# Reading the M89 Helix of TsaE, One Mutation at a Time

M89 is the residue to look at first on this face of TsaE: a flexible, greasy methionine on a target helix, with polar Q86 and acidic D90 close by. The target is the Bacillota tRNA threonylcarbamoyladenosine biosynthesis protein TsaE.

Target sequence: MMNSLTTRTALELQQAGEHLGQLAMGGEVIILSGELGAGKTTFAQGVARGLGVTDYVTSPTFTLIHTYHGRLTLVHCDFYRLKNLQEAMDIGFLDYLVSDSIVLIEWGEAYIELMPKDYLHITIEPHGEGRLLQVSEGNSVLEKWVSTWQS

Around M89, the site offers greasy L94, L97 and V98, acidic D95 and E113, and a loop running from M115 to D118. The binder is a 68-residue minibinder that meets it with two helices.

Starting design: SPSSAGSNSPAARRLRRAYARQIRAKLREWRRVKRRLKRRGGTDPADNAALDRLVRETLELVRKYWDA

The predicted pose of the binder on its target:
């Protein structure tokens, strides 16, 4: 059985992210999967908003990592351009894994060996004109997020 | 998951902080070796071996952090 939630619009997708950001406790490491254009960055912008980040949140595709400071530090990563494990060391990724940050990683699937064994997974898929978000089980924050979402 | 089941005791928190400090020390060493390698033209076998060792050691410490 998979935890899941649905959104009907891009605004709702951002609001779903915002809801997660309001519930995050820190220390979550989440791989955010979906095809190009699925809404991963829109979702991440929502998470930042839910944490109270006031900065403009942009895709970190070229910079690999952006950090934003709100109620918690959001570490927003995009590993599409990441070349190897040494580059992950160069950009300091491993240090972020041992902090109280929420770490949100687009395109992280090829680098699972860098992740803790209990990393979390959110997959964004098309669902009619909206999206279906499939969510890891066994984490209390994600379970509360799914169960309290109203769409 | 062993990481999600880790103790929240004061001893476990102290152990996790100690691993975090060790990880940060490895990253500082990483940066020093990278700078030395760049100054030497990028091909020094000992520097490259040290970088490979540091990747392994740092990942092991992160695992210990998550298991503590």
């Amino acid at each position: 059985m998979m935890n899941s939630l649905t959104t009907r619009t891009a605004l709702e997708l951002q609001q779903a992210g915002e809801h997660l950001g309001q519930l995050a406790m820190g220390g979550e490491v989440i791989i955010l999967s979906g095809e190009l254009g699925a809404g991963k960055t829109t979702f991440a912008q929502g998470v930042a908003r839910g944490l109270g980040v006031t900065d403009y949140v942009t895709s970190p595709t070229f910079t690999l990592i952006h950090t934003y400071h709100g109620r918690l530090t959001l570490v927003h990563c995009d590993f599409y351009r990441l070349k190897n494990l040494q580059e992950a060391m160069d950009i300091g990724f491993l240090d972020y894994l041992v902090s109280d940050s929420i770490v949100l990683i687009e395109w992280g699937e090829a680098y699972i060996e860098l992740m803790p064994k209990d990393y979390l997974h959110i997959t964004i898929e098309p669902h009619g004109e909206g999206r279906l978000l499939q969510v890891s089980e066994g984490n209390s924050v994600l379970e509360k997020w799914v169960s309290t979402w109203q769409s | 998951s062993p990481s999600s089941a880790g103790s929240n005791s004061p001893a476990a928190r102290r152990l996790r902080r100690a691993y975090a400090r060790q990880i940060r020390a490895k990253l500082r060493e990483w940066r020093r070796v990278k700078r030395r390698l760049k100054r030497r033209g990028g091909t020094d076998p000992a520097d490259n071996a040290a970088l490979d060792r540091l990747v392994r050691e740092t990942l092991e410490l992160v695992r210990k952090y998550w298991d503590a």

In the starting design, W30 and K34 on helix 1 face D90, while helix 2 lays L59, V62 and W66 along the greasy stretch and the loop. Everything here, structures and binding outcomes alike, is computed from models of the complex, not measured. Each trial is compared with the reference, the best design so far.

## Trial 1: D52L + L59I

Both mutations are on helix 2. D52 hydrogen-bonds to target Q86, and L59 rests against L94 and L114. The model renders the double mutant neither more nor less potent at binding the target, so the reference stays. L52 only grazes Q86, and I59 keeps L114 but drops L94. A new hydrogen bond from binder R63 to the backbone of E113 may offset those losses.

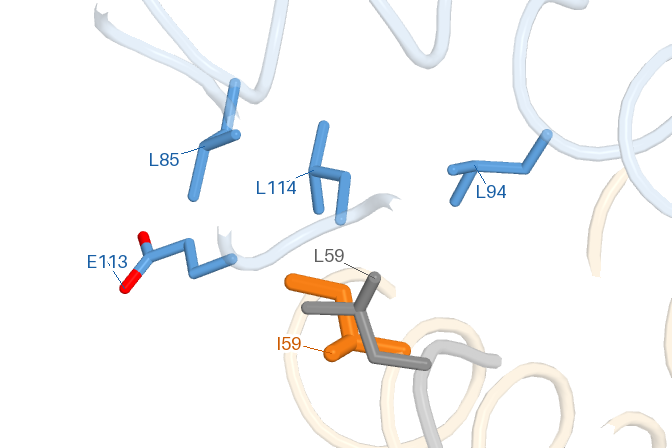
Close-up of L59I near target L85, L94, E113 and L114, with the old side chain gray, the new one orange and the target's residues blue. Here and below, any dashes link polar atoms that lie close in one sampled model; the description keeps to bonds found in a majority of the models.

## Trial 2: L59M + W66R

L59 touches L94 and L114. W66, near the end of helix 2, leans on V29 and P116 and hydrogen-bonds to the backbone of L97. It is the L59M + W66R variant whose binding is assessed here, and that binding is predicted to be stronger than the reference's; it becomes the new reference. M59 adds contact with E113. R66 keeps the L97 bond, adds one to the backbone of G27, and forms a salt bridge with D118. That new charge pair probably helps, though the two mutations are not separated.

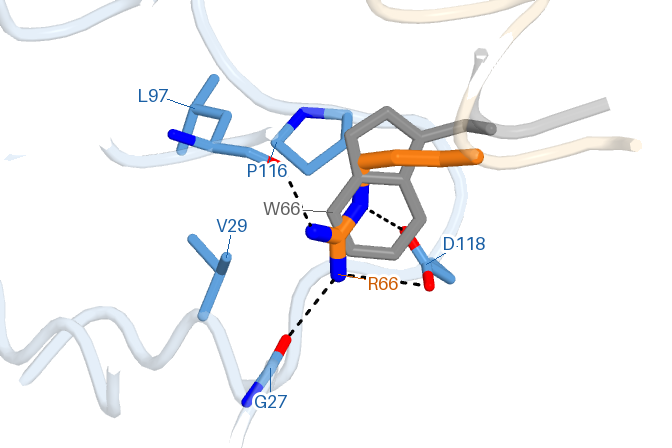
Close-up of W66R with target G27, V29, L97, P116 and D118.

## Trial 3: L27M + R66K

L27, on helix 1, touches M89 and D95. R66 holds D118, P116 and the backbones of G27 and L97. The double mutant is predicted to lose a great deal of affinity for the target, and the reference stands. M27 still reaches M89 but not D95. K66 keeps L97 and P116 but loses G27 and D118. Lysine carries the same charge with fewer hydrogen-bonding groups, which may be why it holds less of the loop.

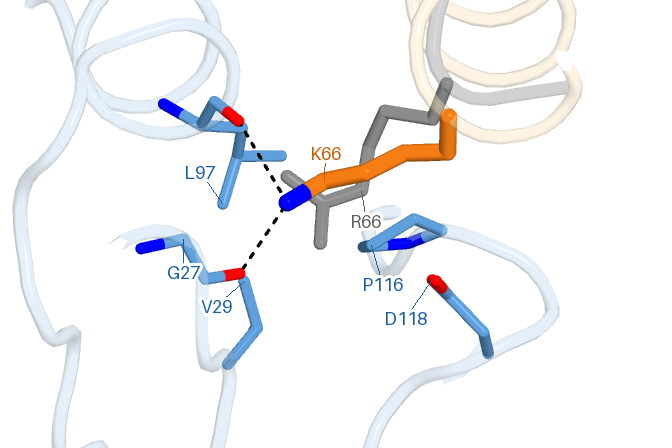
Close-up of R66K with target G27, V29, L97, P116 and D118.

## Trial 4: K34V + R66S

K34 forms a salt bridge with D90 from helix 1, and R66 forms one with D118 from helix 2. Scoring the pair suggests much poorer binding to the target, so neither mutation is kept. The model finds no clear placement for V34 or S66, so new contacts can't be read. Both replacements are uncharged, and the loss of two charge pairs is a likely reason.

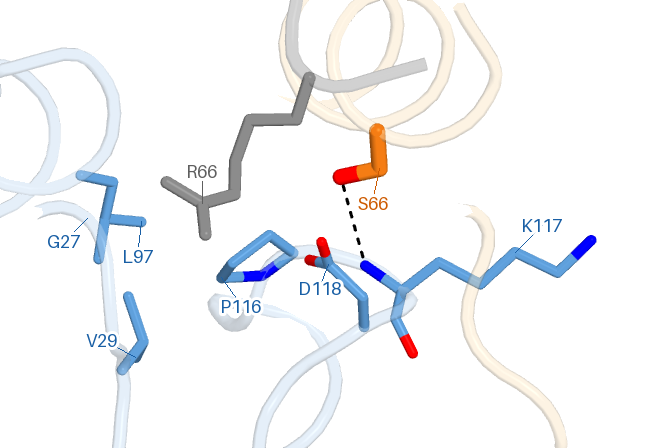
Close-up of R66S with target G27, V29, L97, P116, K117 and D118.

## Trial 5: W30V + T58V

W30 covers Q86, M89 and D90 and hydrogen-bonds to D90. T58, across on helix 2, touches M89 and L94. Predicted affinity for the target after W30V + T58V: sharply reduced. The reference is unchanged. Neither valine is placed reliably. Valine is far smaller than tryptophan and cannot hydrogen-bond through its side chain, so the D90 side of the site probably goes unanswered.

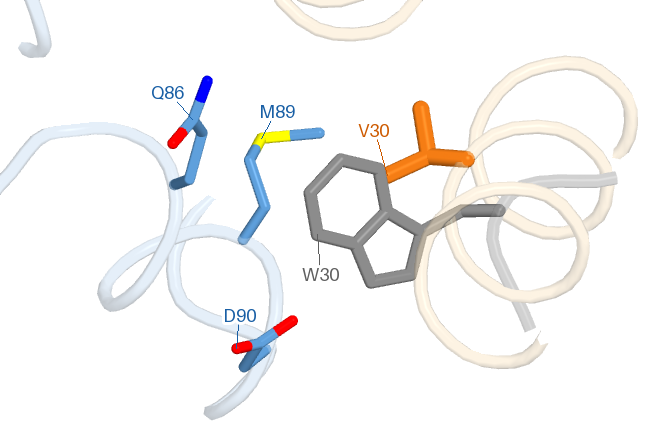
Close-up of W30V with target Q86, M89 and D90.

## Trial 6: M59Y + V62S

M59 lies against L94, E113 and L114; V62, one turn along helix 2, sits on L97 and V98. For binding to the target, the pair is predicted to be very harmful, and the reference stays. The modelled positions of Y59 and S62 are too uncertain to interpret. Serine is small and polar, a likely poor match for greasy L97 and V98, but Y59's share is unknown.

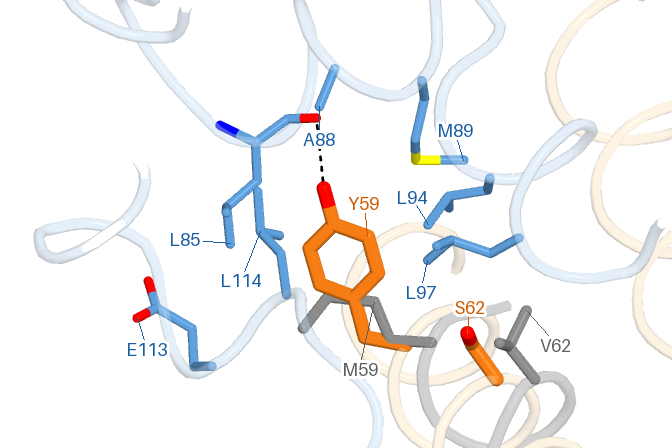
Close-up of M59Y and V62S with target L85, A88, M89, L94, L97, E113 and L114.

## Trial 7: W30Y + V55H

W30 makes its contacts with Q86, M89 and D90. V55, on helix 2, touches L85, Q86 and M89. Together the mutations render the binder far less potent at binding the target, by prediction, and are dropped. Y30 keeps M89 and the D90 hydrogen bond; H55 keeps L85 and M89. The whole pose shifts, however, and L51, M59 and V62 each lose a contact. Polar histidine in a mostly greasy spot may contribute.

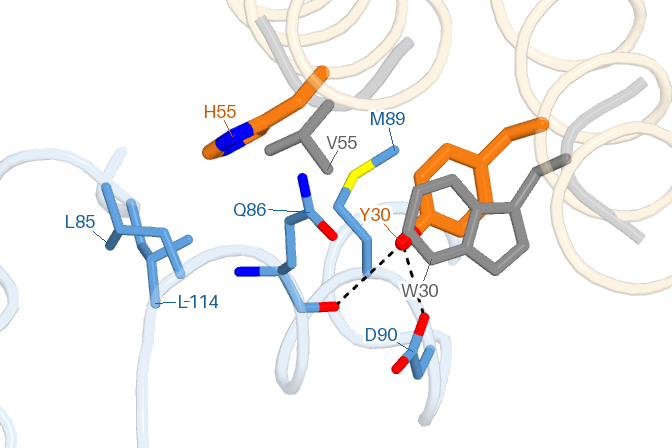
Close-up of W30Y and V55H with target L85, Q86, M89, D90 and L114.

## Trial 8: W30K + Y65V

W30 is again the residue over M89 and D90, while Y65, late in helix 2, rests on V98. It is the W30K + Y65V variant whose binding is assessed here, and that binding is predicted to be much weaker than the reference's, which stays. Neither new side chain has a dependable position. Both mutations remove an aromatic ring, and lysine's charge beside D90 evidently doesn't make up for that in the model.

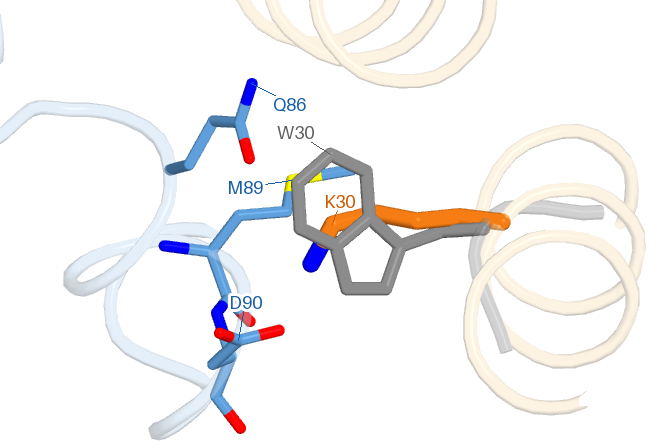
Close-up of W30K, laid onto the earlier design's pose, with target Q86, M89 and D90.

## Trial 9: L37Y + R63Q

L37, on helix 1, has no steady contact with the target. R63, on helix 2, hydrogen-bonds to the backbone of E113. The variant is predicted to gain affinity for the target and becomes the new reference. Y37 still touches nothing, while Q63 now contacts K117 and hydrogen-bonds to its backbone. Swapping a positive side chain for a neutral one beside positive K117 is a plausible reason. N48 also gains a hydrogen bond to Q86.

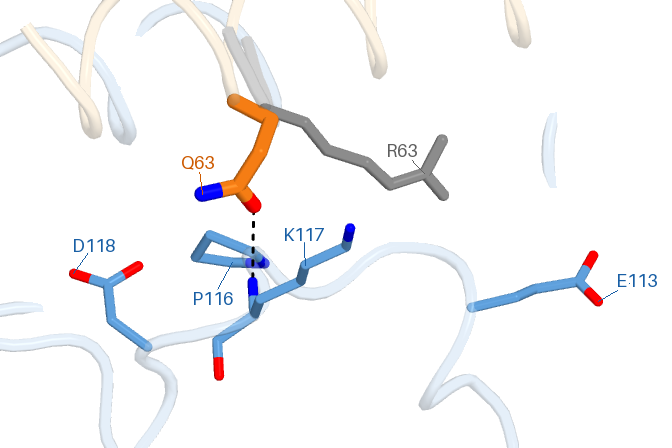
Close-up of R63Q with target E113, P116, K117 and D118.

## Trial 10: K34E + Q63M

K34 pairs with D90; Q63 holds K117 and its backbone. Scoring K34E + Q63M suggests much poorer binding to the target, and the reference stays. The model settles on no clear position for either residue. Glutamate would set a negative charge near negative D90, so repulsion is a likely part of the loss.

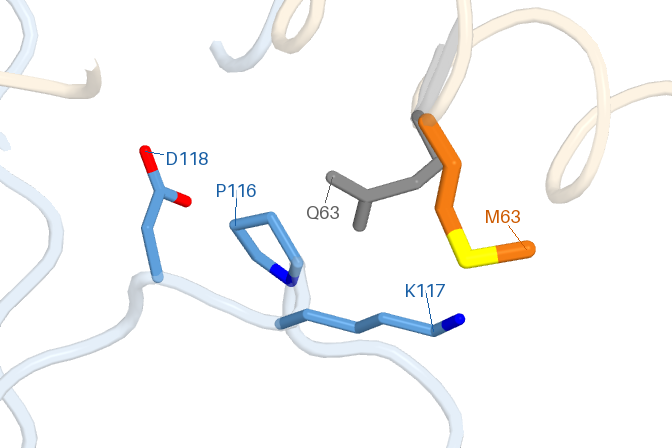
Close-up of Q63M with target P116, K117 and D118.

## Trial 11: S1R + T58W

S1, in the loop before helix 1, touches nothing on the target. T58 touches M89 and L94. Predicted affinity for the target after S1R + T58W: strongly reduced, so the reference stands. R1 still touches nothing, and W58 keeps both of T58's contacts. But L27, on the facing helix, loses M89 and D95. Tryptophan's bulk probably crowds it out.

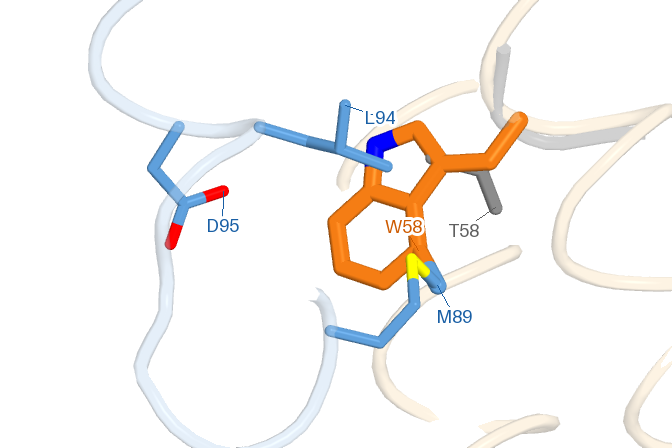
Close-up of T58W with target M89, L94 and D95.

## Trial 12: A20L + W30Y

A20, early in helix 1, has no steady contact in the reference; W30 has its usual hold on Q86, M89 and D90. For binding to the target, the pair is predicted to be inconsequential, and the reference stays. L20 reaches V98. Y30 keeps M89 and the D90 hydrogen bond and adds one to the backbone of Q86. Tyrosine is smaller but still aromatic and polar, which may be why it can stand in for tryptophan.

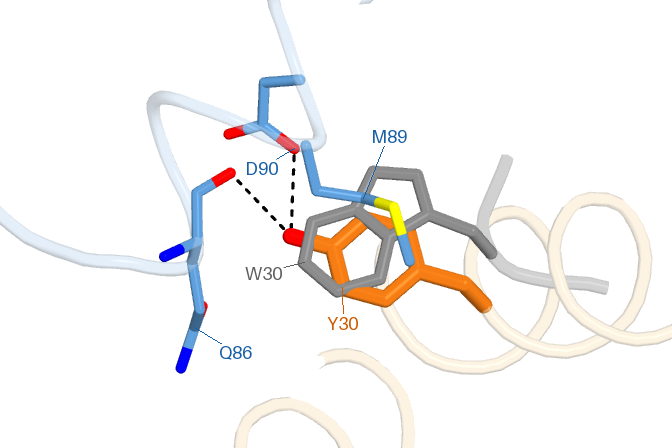
Close-up of W30Y with target Q86, M89 and D90.

## Trial 13: S1D + K34R + Q63N

S1 touches nothing, K34 pairs with D90, and Q63 holds K117. The triple mutant is, by prediction, neither more nor less potent at binding the target, and the reference stays. D1 remains free of the target. R34 keeps the salt bridge and adds Q86, while N63 repeats Q63's contacts. The charge at 34 and the amide at 63 are both conserved, which fits the even result.

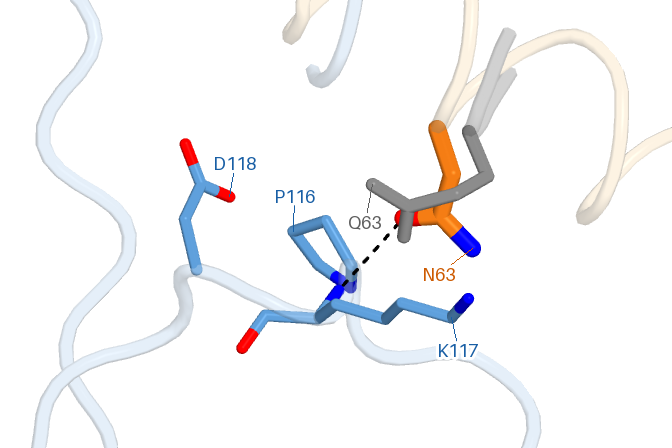
Close-up of Q63N with target P116, K117 and D118.

## Trial 14: P2S + D52Q

P2, in the leading loop, lightly brushes target M25. D52 hydrogen-bonds to Q86. It is this double mutant whose binding is assessed here, and that binding is predicted to be weaker than the reference's, which stays. S2 and Q52 have no steady contact, and L27 loses M89 and D95. The lost bond to Q86 may matter; glutamine is polar too, but longer than aspartate.

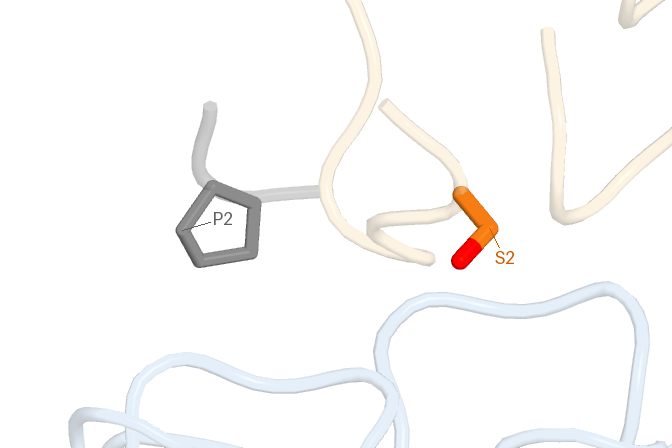
Close-up of P2S, with the old binder laid onto the new pose and no target residue near enough to be drawn.

## Trial 15: W30L + L51I

W30 covers Q86, M89 and D90, and L51, at the start of helix 2, rests on Q86. The double mutant is predicted to lose much of its affinity for the target, and the reference stays. L30 touches only M89, and I51 scarcely meets Q86. Leucine is greasy enough for M89 but has nothing to hydrogen-bond with D90, a likely weakness.

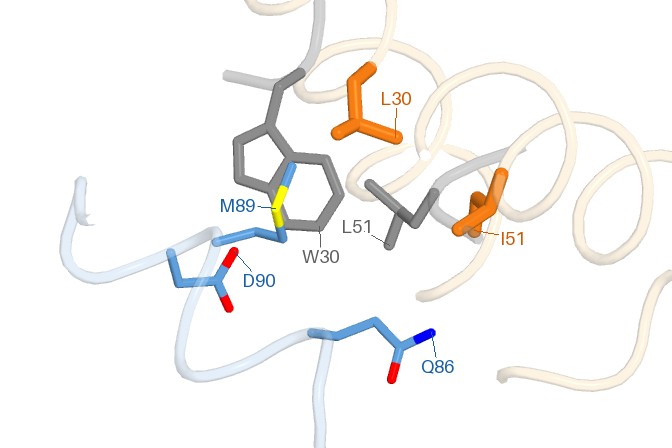
Close-up of W30L and L51I with target Q86, M89 and D90.

## Trial 16: L27I + T58N + Q63M

L27 touches M89 and D95, T58 touches M89 and L94, and Q63 holds K117 and its backbone. Scoring the triple mutant suggests much poorer binding to the target; nothing is carried forward. I27 loses D95, N58 loses M89, and M63 touches K117 without the hydrogen bond. Methionine's side chain can't readily replace that bond, but three mutations share the blame.

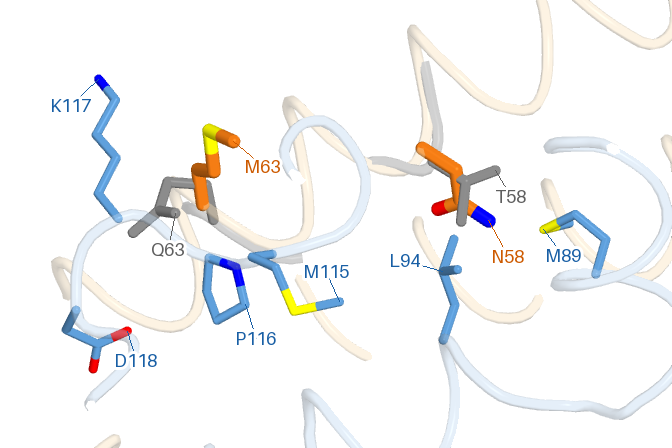
Close-up of T58N and Q63M with target M89, L94, M115, P116, K117 and D118.

## Trial 17: L51R + D52N + V62I

L51 and D52 both meet Q86, and V62 sits on L97 and V98. Predicted affinity for the target after these three mutations: greatly reduced, so the reference stays. R51 still touches Q86, N52 hardly does, and I62 even adds L94. Elsewhere, N48 loses its bond to Q86. The weakened grip on Q86 may matter, but the contacts don't single out a culprit.

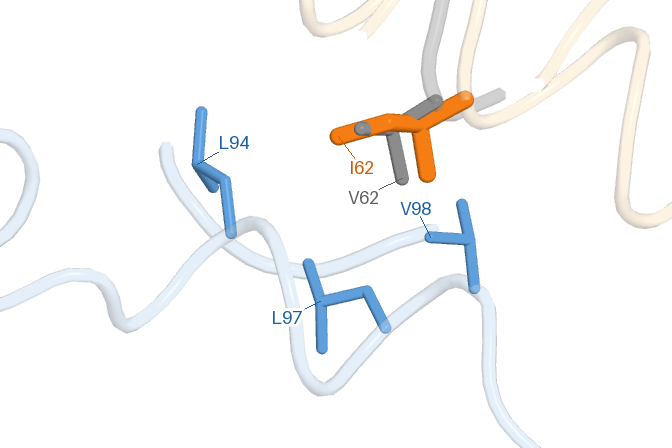
Close-up of V62I with target L94, L97 and V98.

## Trial 18: L27Q + W30Y + D52N

L27 touches M89 and D95; W30 covers Q86, M89 and D90; D52 hydrogen-bonds to Q86. For binding to the target, the trio is predicted to be beneficial, and it becomes the new reference. Q27 keeps M89 and now hydrogen-bonds to D95, which leucine could not do, a likely gain. Y30 holds M89, D90 and the backbone of Q86, and N52 keeps its bond. K34 also bonds to Q86, and R56 pairs with E113. Credit stays shared.

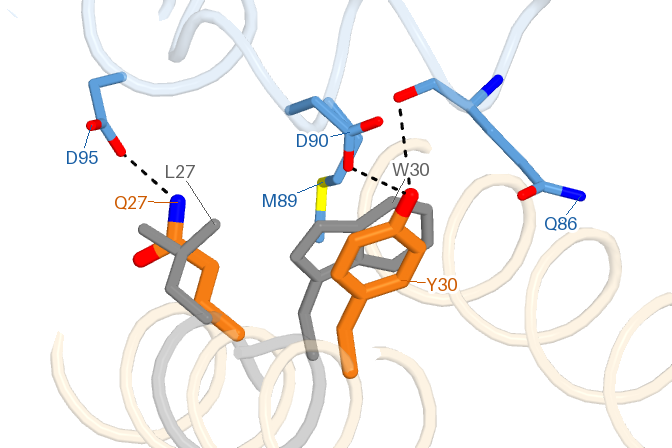
Close-up of L27Q and W30Y with target Q86, M89, D90 and D95.

## Trial 19: Y30D + L51F

Y30 touches M89 and D90 and hydrogen-bonds to D90 and the backbone of Q86. L51 rests on Q86. Together the mutations render the binder far less potent at binding the target, by prediction, and the reference stays. D30 still reaches Q86 and M89, and F51 keeps Q86. But D30 puts a negative charge close to D90, and repulsion there is the likely problem.

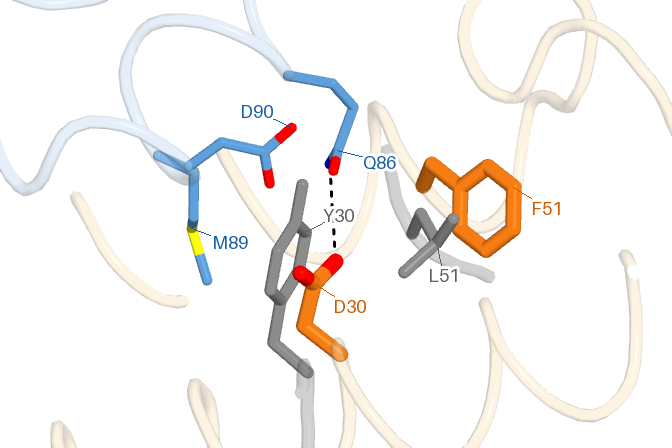
Close-up of Y30D and L51F with target Q86, M89 and D90.

## The final design

The overall best is the reference set in trial 18, predicted to bind far better than the starting design. It carries L27Q, W30Y, L37Y, D52N, L59M, R63Q and W66R.

Final design: SPSSAGSNSPAARRLRRAYARQIRAKQREYRRVKRRYKRRGGTDPADNAALNRLVRETMELVQKYRDA

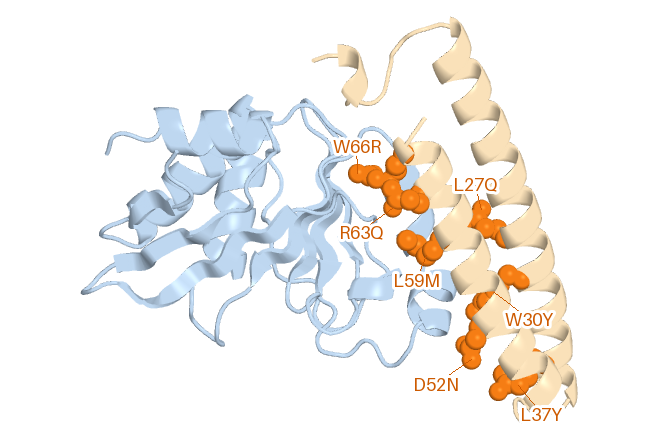
The whole final complex, with the target pale blue, the binder pale orange and the side chains that differ from the start shown as orange spheres.

## What this target wants from a binder

The predictions favor an aromatic residue with a polar group at binder position 30, over target M89 and D90. Tyrosine and tryptophan both serve; valine, leucine, lysine and aspartate all appear in variants that fall far behind. Position 34 favors a positive charge facing D90, from lysine or arginine, and position 27 can use glutamine to reach D95.

On helix 2, threonine at 58 is best left alone: valine, asparagine and tryptophan all come with large predicted losses, and tryptophan's only partner mutation touches nothing. Position 59 suits a flexible, greasy methionine, and 62 a valine against L97 and V98. Position 63 favors a neutral amide by K117, and 66 an arginine for D118 and the G27 and L97 backbones. Around Q86, N52 and L51 work in the final design, though their replacements were never tested alone.

What to avoid is negative charge near D90, extra bulk at 58, and the loss of hydrogen-bonding groups at 63 and 66. Most mutations were tried in combination, so these are leanings from predictions, not rules.